# A nanobody against a putative pre-16S rRNA nuclease

The surface this nanobody covers has two parts: a helical face of mostly nonpolar side chains, and a neighboring stretch of strand and loop. It belongs to a putative pre-16S rRNA nuclease from Alphaproteobacteria. All structures and binding outcomes here are computed, not measured.

Target sequence: MHIRNINEINNLIGRGQRVLGLDLGTKTIGLALSDVERIVATPYKSLSRKKFSLNAKELKVITKSENVGALIIGLPMNMDGSFGPAAQSIKDYSKKLAHEDFALISLWDERLSTVAVEKIMIQADLSRKRRSQIVDKLAATFILQGALDLMSTNNI

Starting nanobody: QVQLQESGGGLVQAGGSLRLSCAASGSIFIFYPVGWYRQAPGKEREFVATIRILGGTYYADSVKGRFTISRDNAKNTVYLQMNSLKPEDTAVYYCAVKAVGGDVGSLGAPYWGQGTQVTVSS

Folding the sequences together gives this model.
Amino acid sequence: MHIRNINEINNLIGRGQRVLGLDLGTKTIGLALSDVERIVATPYKSLSRKKFSLNAKELKVITKSENVGALIIGLPMNMDGSFGPAAQSIKDYSKKLAHEDFALISLWDERLSTVAVEKIMIQADLSRKRRSQIVDKLAATFILQGALDLMSTNNI
Amino acid sequence: QVQLQESGGGLVQAGGSLRLSCAASGSIFIFYPVGWYRQAPGKEREFVATIRILGGTYYADSVKGRFTISRDNAKNTVYLQMNSLKPEDTAVYYCAVKAVGGDVGSLGAPYWGQGTQVTVSS
């Protein structure tokens, strides 16, 4: 199994299957979940970062219980499109998940949603501290919603 | 915990306009998708429009081009501008935070407001 292009996902998963967004942090894995129509993303859970086999087992259980067909993993690429150490580590982790073969895996270039996130934070007139707290809590949701918006023909 | 209050409903002639407001108390509009739904007498509640956390909008086919959803993140308020109103738009309009929970077993149900009546006369 290999990493899929985001544009392939809707055609490869079943009608009514959900999509799970992942924010792979150093201490936690943030999770967001889509609705069955794959229009909206909301926060779901946060998992403690453990060794790969244990976290992969947790993810497999979630994909089964929530009828998830694909995982969208945030990828913090450098602005020039190259991979820094964090992005390379996430890519390597994602390849290992793809070999577990319990769901399709795709990556989301976080640069594609950064402008929209920043705009919302400015419009909400939030303090720097509050913005940081929100980003930490909602990172997986921003990743998943950005991906869902691209996958949808009704993006505005 | 979110409490939602709709306002702006009323009686209007066909072809007219209304603007509905949904104000939230508590902390959280900018962190959840917010939607408008409506229920006519004797019918099921139906989706009208939603604005998602990154600002994208999505509309039911029956209202596209006539209704516009927007939000003011600083005021924690979502609006539904309804233009070119038709008698078929007559319903109680509800604001909701549609968490994944309506369609996901382990997450909670959507939070609903009390509703505001919109009546469009011919």

Residues are numbered sequentially along each chain, not by an antibody scheme. Each step edits the binder and is compared with the baseline, the best design so far.

## Step 1: Positions 104 and 106

Alanine in place of Val104 and methionine in place of Ser106 leave predicted affinity essentially unchanged. Neither CDR3 position keeps a consistent hold on the target, before or after, which probably explains the indifference. The binder's Asp103 loses contact with target Val36. The starting design remains the baseline.

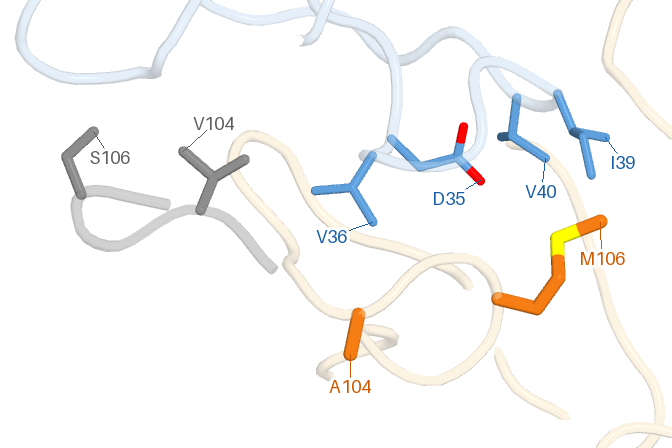
Ala104 and Met106 near target Asp35, Val36, Ile39 and Val40, with the old binder overlaid on the new pose; old side chains are gray, new ones orange and target residues blue. The close-ups each come from a single predicted structure, whose polar contacts are dashed; only those that persist from model to model count as bonds in the text.

## Step 2: Positions 54 and 100

With glutamine in place of Leu54 and alanine in place of Val100, predicted affinity falls sharply. The variant cannot be placed reliably on the target. In the baseline, CDR2's Leu54 rests against target Ile120, Phe142 and Gln145, while Val100 only grazes Thr42. Putting a polar amide on that largely greasy patch is the likelier cause, though the edits are not separated.

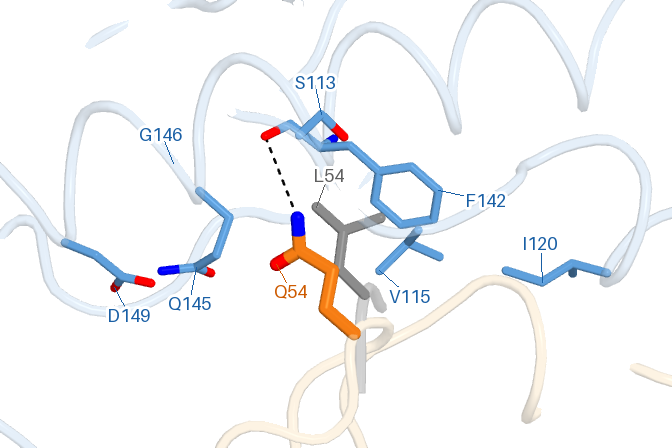
Glutamine in place of Leu54, with target Ile120, Phe142, Gln145 and Asp149.

## Step 3: Positions 53 and 104

Tyrosine in place of Ile53, with arginine in place of Val104, makes a far poorer predicted binder. No trustworthy complex emerges. Ile53 nestles against target Thr141, Phe142 and Gln145, where a long aromatic ring may not fit. Val104 has no stable contact to lose, although the added charge could also matter.

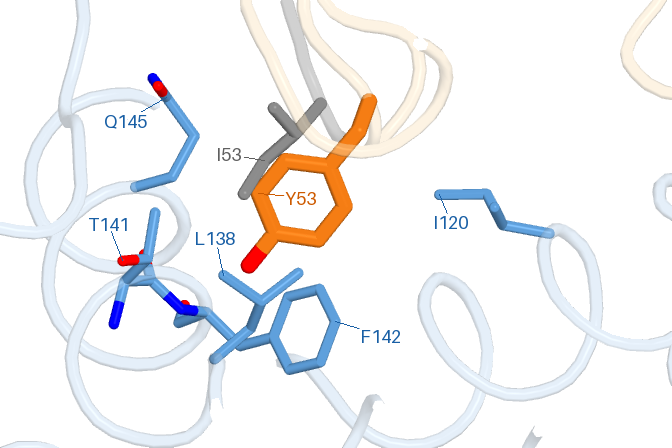
Tyrosine in place of Ile53, overlaid on the earlier pose near target Thr141, Phe142 and Gln145.

## Step 4: Positions 31 and 54

Glutamine in place of Phe31 and glycine in place of Leu54 are strongly disfavored by the calculation. The binder's placement again becomes uncertain. CDR1's Phe31 normally lies against target Ile134 and Leu138, so this pair removes hydrophobic side chains from both CDR1 and CDR2. Either loss might suffice.

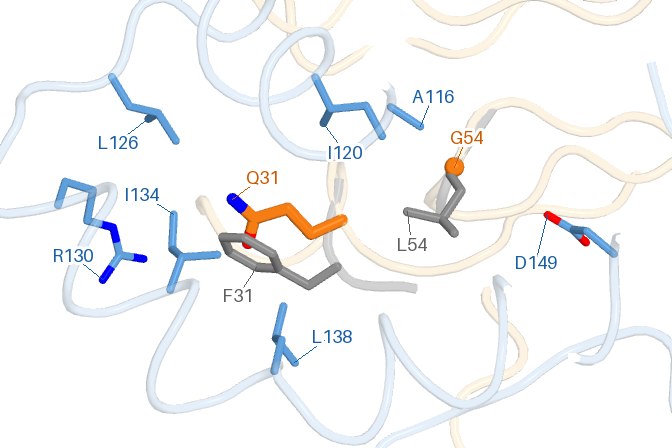
Gln31 and Gly54 overlaid on the earlier pose, with target Ile120, Ile134 and Leu138.

## Step 5: Positions 30 and 53

Tryptophan in place of Ile30, together with tyrosine in place of Ile53, is predicted to impair binding severely. There is no dependable pose to inspect. Ile30 only skims target Ala124, Leu126 and Ile134. Tyrosine at 53 has now fared badly with different partners, which casts suspicion on it without clearing the bulky tryptophan.

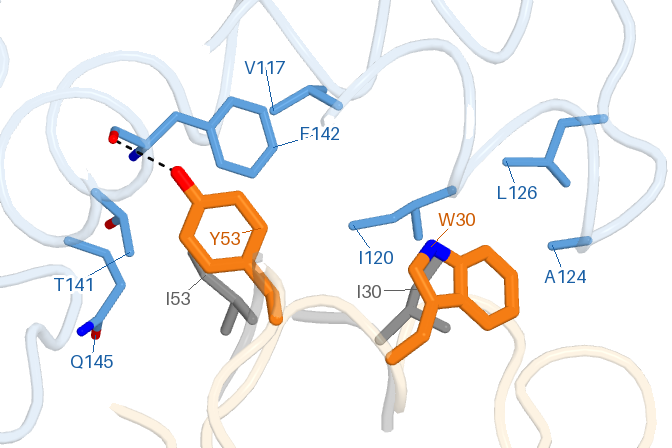
Trp30 and Tyr53, with target Ala124, Leu126, Thr141 and Phe142.

## Step 6: Positions 100 and 103

Proline in place of Val100 and glycine in place of Asp103 make a far better predicted binder. Where valine brushed target Thr42, proline sits against Tyr44. Gly103 gives up the aspartate's contact with target Val36 and lightly meets Asp35 and Val40. A rigid proline and a flexible glycine may together help CDR3 settle.

Elsewhere, binder Phe31 reaches target Phe142, and binder Ser27 and Asn73 hydrogen-bond to Arg130 and Gln123, respectively. Binder Arg52 loses its hydrogen bond to the target's Ile39 backbone. This variant becomes the baseline.

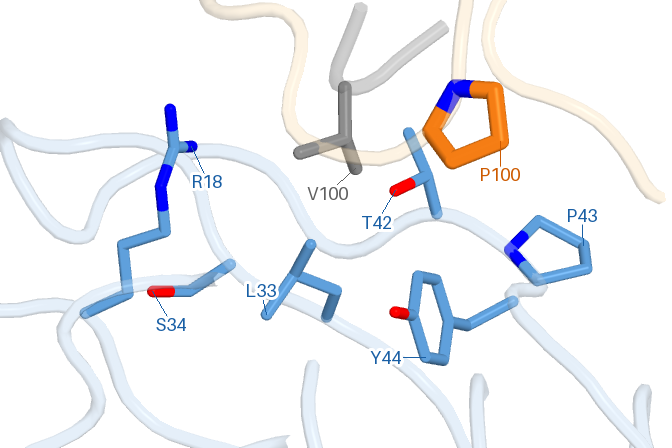
Proline in place of Val100, with target Thr42, Pro43 and Tyr44.

## Step 7: Positions 52 and 108

Predicted affinity rises with threonine in place of Arg52 and aspartate in place of Gly108. The arginine touched target Ile39, Val40 and Gln145 and formed a salt bridge with Asp149; threonine keeps only Gln145. Position 108 stays off the interface. Binder Ile30 gains contact with target Ile120, while Asn73 loses its hydrogen bond.

The contacts do not readily explain the gain, but the salt bridge appears dispensable. Both edits join the baseline.

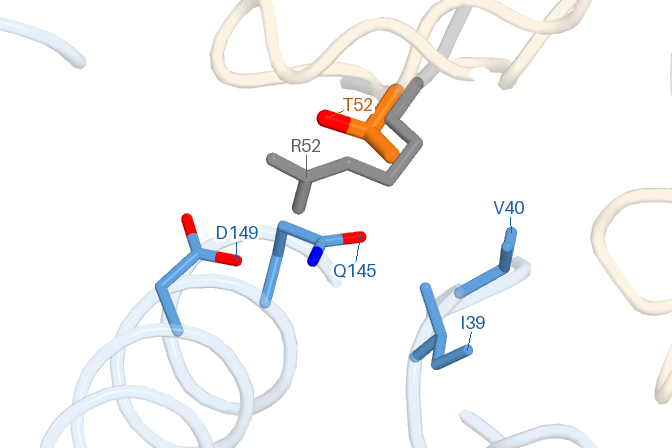
Threonine in place of Arg52, with target Ile39, Val40, Gln145 and Asp149.

## Step 8: Positions 30 and 101

Valine in place of Ile30 and serine in place of Gly101 send predicted affinity steeply down. Ile30 leaned on target Ile120 and Ala124; the shorter valine just reaches Ala124. Gly101's backbone hydrogen-bonded to target Arg18 and Thr42, and serine loses those bonds, although binder Pro100 picks up one to Arg18. The loop may need a backbone shape that glycine adopts most easily.

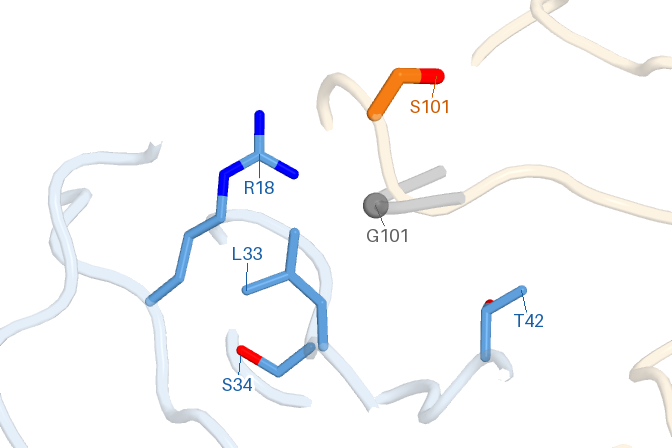
Serine in place of Gly101, with target Arg18, Leu33, Ser34 and Thr42.

## Step 9: Positions 52 and 103

The calculation disfavors asparagine in place of Thr52 combined with serine in place of Gly103. Asparagine preserves the contact with target Gln145, and position 103 remains at the fringe, near Asp35. Binder Tyr58 gains target Val40, but Phe31 loses Met121. That loss or reduced loop flexibility could contribute, though neither is a clear cause.

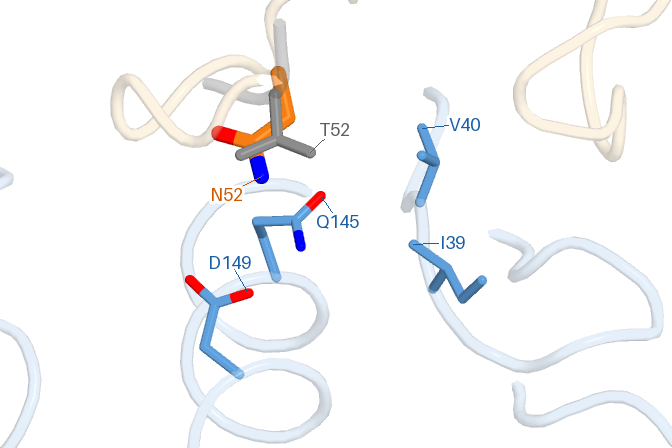
Asparagine in place of Thr52, with target Ile39, Val40, Gln145 and Asp149.

## Step 10: Positions 30 and 99

Arginine in place of Ile30 and proline in place of Ala99 make little difference to predicted binding. Arginine abandons target Ile120 and Ala124, while proline, like alanine, only grazes Thr42. Binder Phe31 trades target Met121 for Ile122. Ile30's contacts thus seem expendable, pointing to Gly101 as the likelier source of step 8's drop. The baseline stands.

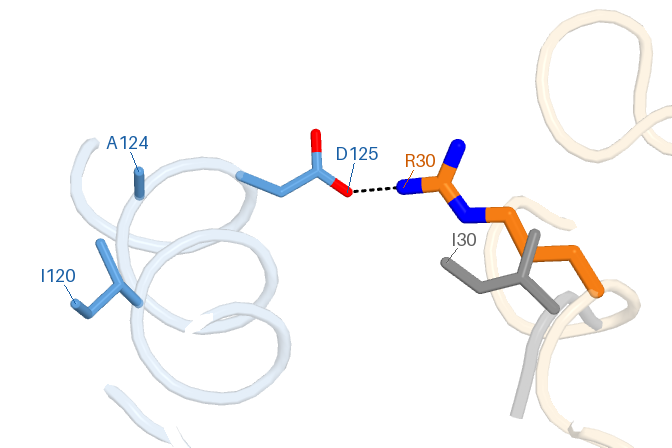
Arginine in place of Ile30, with target Ile120, Ala124 and Asp125.

## Step 11: Positions 31 and 101

A much poorer predicted binder results from valine in place of Phe31 and alanine in place of Gly101. The phenyl ring spanned target Met121, Leu126, Leu138 and Phe142; valine, though also hydrophobic, reaches only Leu138. Ala101 keeps the backbone hydrogen bond to target Arg18 but loses Thr42. New backbone bonds from binder Val104 to target Asp35 and Glu37 apparently cannot compensate.

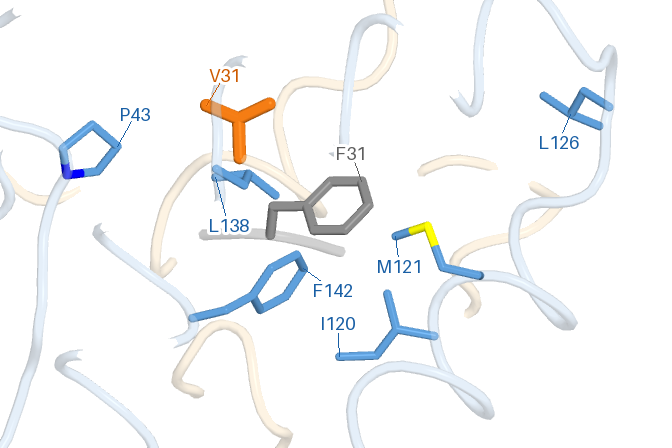
Valine in place of Phe31, with target Met121, Leu126, Leu138 and Phe142.

## Step 12: Positions 99 and 104

Leucine in place of Ala99 and isoleucine in place of Val104 are predicted to impair binding. Leucine still makes only glancing contact with target Thr42. Val104 by now touches target Ile39, and isoleucine adds Val40. Binder Asn73 regains its hydrogen bond to target Gln123, and Ile30 slips off Ile120. These shifts offer no clear explanation for the decline.

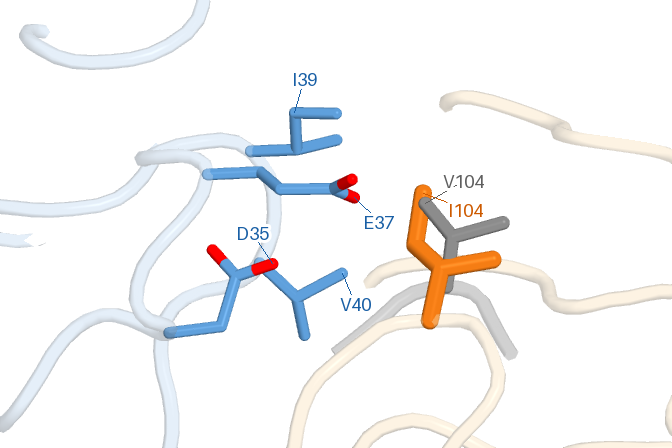
Isoleucine in place of Val104, with target Asp35, Glu37, Ile39 and Val40.

## Step 13: Positions 32 and 101

With proline in place of Tyr32 and arginine in place of Gly101, predicted affinity falls a long way. Proline retains little of the tyrosine's contact with target Pro43. Arginine forms a salt bridge with target Glu66, but the backbone bonds to Arg18 and Thr42 disappear. The new charge pair seems a poor trade, though proline may also distort CDR1.

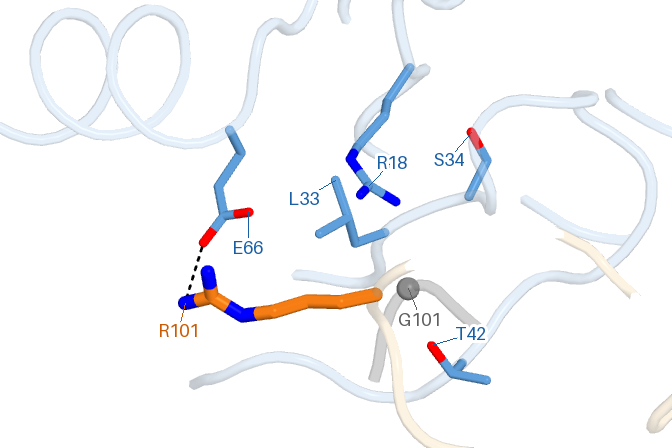
Arginine in place of Gly101, with target Arg18, Thr42 and Glu66.

## Step 14: Positions 100 and 102

Leucine in place of Pro100 and leucine in place of Gly102 are heavily disfavored by the calculation. Pro100 touches target Leu33, Thr42, Pro43 and Tyr44 only lightly in this baseline; leucine presses against Tyr44 and adds backbone hydrogen bonds to Thr42 and Pro43. Leu102, like glycine, skims target Asp35, Val40 and Thr42. The richer contacts do not explain the outcome, so the cost may lie in loop conformation.

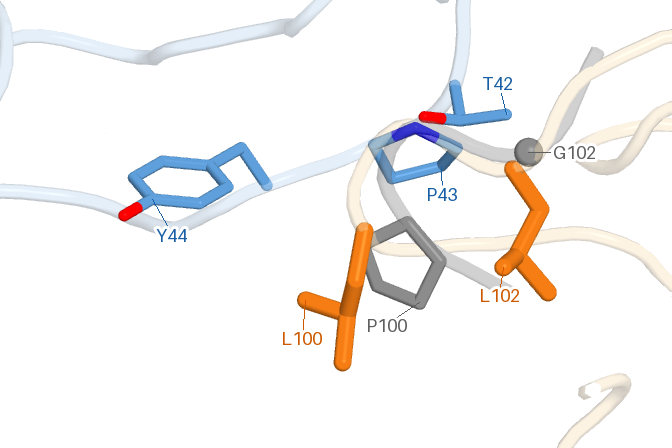
Leu100 and Leu102, with target Thr42, Pro43 and Tyr44.

## Step 15: Positions 27 and 32

Methionine in place of Ser27 and glycine in place of Tyr32 leave predicted affinity about level. Position 27 exchanges faint contacts with target Ala124 and Leu126 for one with Arg130, and Gly32 scarcely reaches Pro43. Binder Ile53 gains target Leu138, while Ile30 loses Ile120 and Phe31 loses Met121. The tyrosine ring appears optional, and the baseline stays.

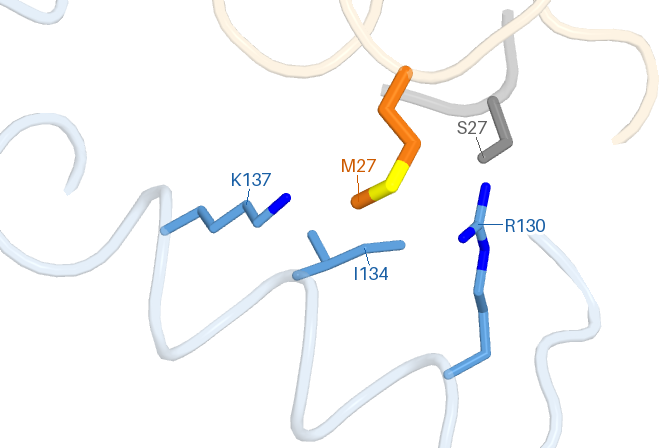
Methionine in place of Ser27 near target Arg130, Ile134 and Lys137, with the old binder overlaid on the new pose.

## The resulting design

The best design comes from step 7 and carries Thr52, Pro100, Gly103 and Asp108. It is a far better predicted binder than the start, with a confidently modelled interface.

Final nanobody: QVQLQESGGGLVQAGGSLRLSCAASGSIFIFYPVGWYRQAPGKEREFVATITILGGTYYADSVKGRFTISRDNAKNTVYLQMNSLKPEDTAVYYCAVKAPGGGVGSLDAPYWGQGTQVTVSS

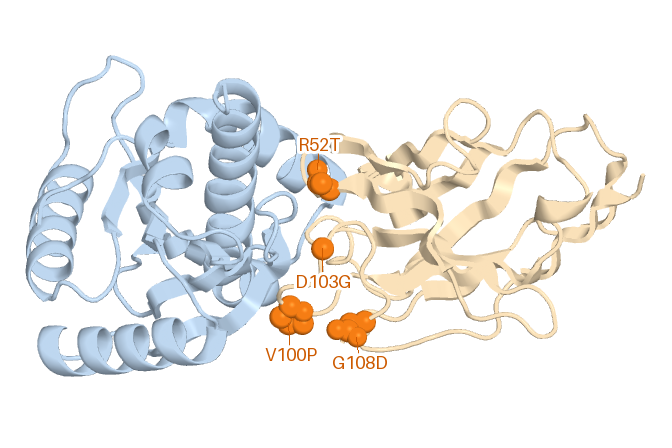
The final complex, with the target pale blue, the binder pale orange and side chains that differ from the start as orange spheres.

## What this target wants

Because every edit came paired, single-position lessons are inferences. On the helical face, the predictions favor hydrophobic side chains of the right size: a broad ring at binder position 31 against target Met121, Leu126, Leu138 and Phe142, and the aliphatic Ile53 and Leu54 around target Phe142 and Gln145.

Along the strands, they favor glycine at binder position 101, whose backbone bonds to target Arg18 and Thr42, within a Pro-Gly-Gly-Gly run from 100 to 103. Threonine suffices at binder position 52, and positions 27, 30 and 32 tolerate some substantial changes.

The predictions argue against smaller or polar residues at binder positions 31 and 54, tyrosine at 53, and side chains added to the glycine run. An extra salt bridge or hydrogen bond is not, by itself, a reason to expect tighter binding.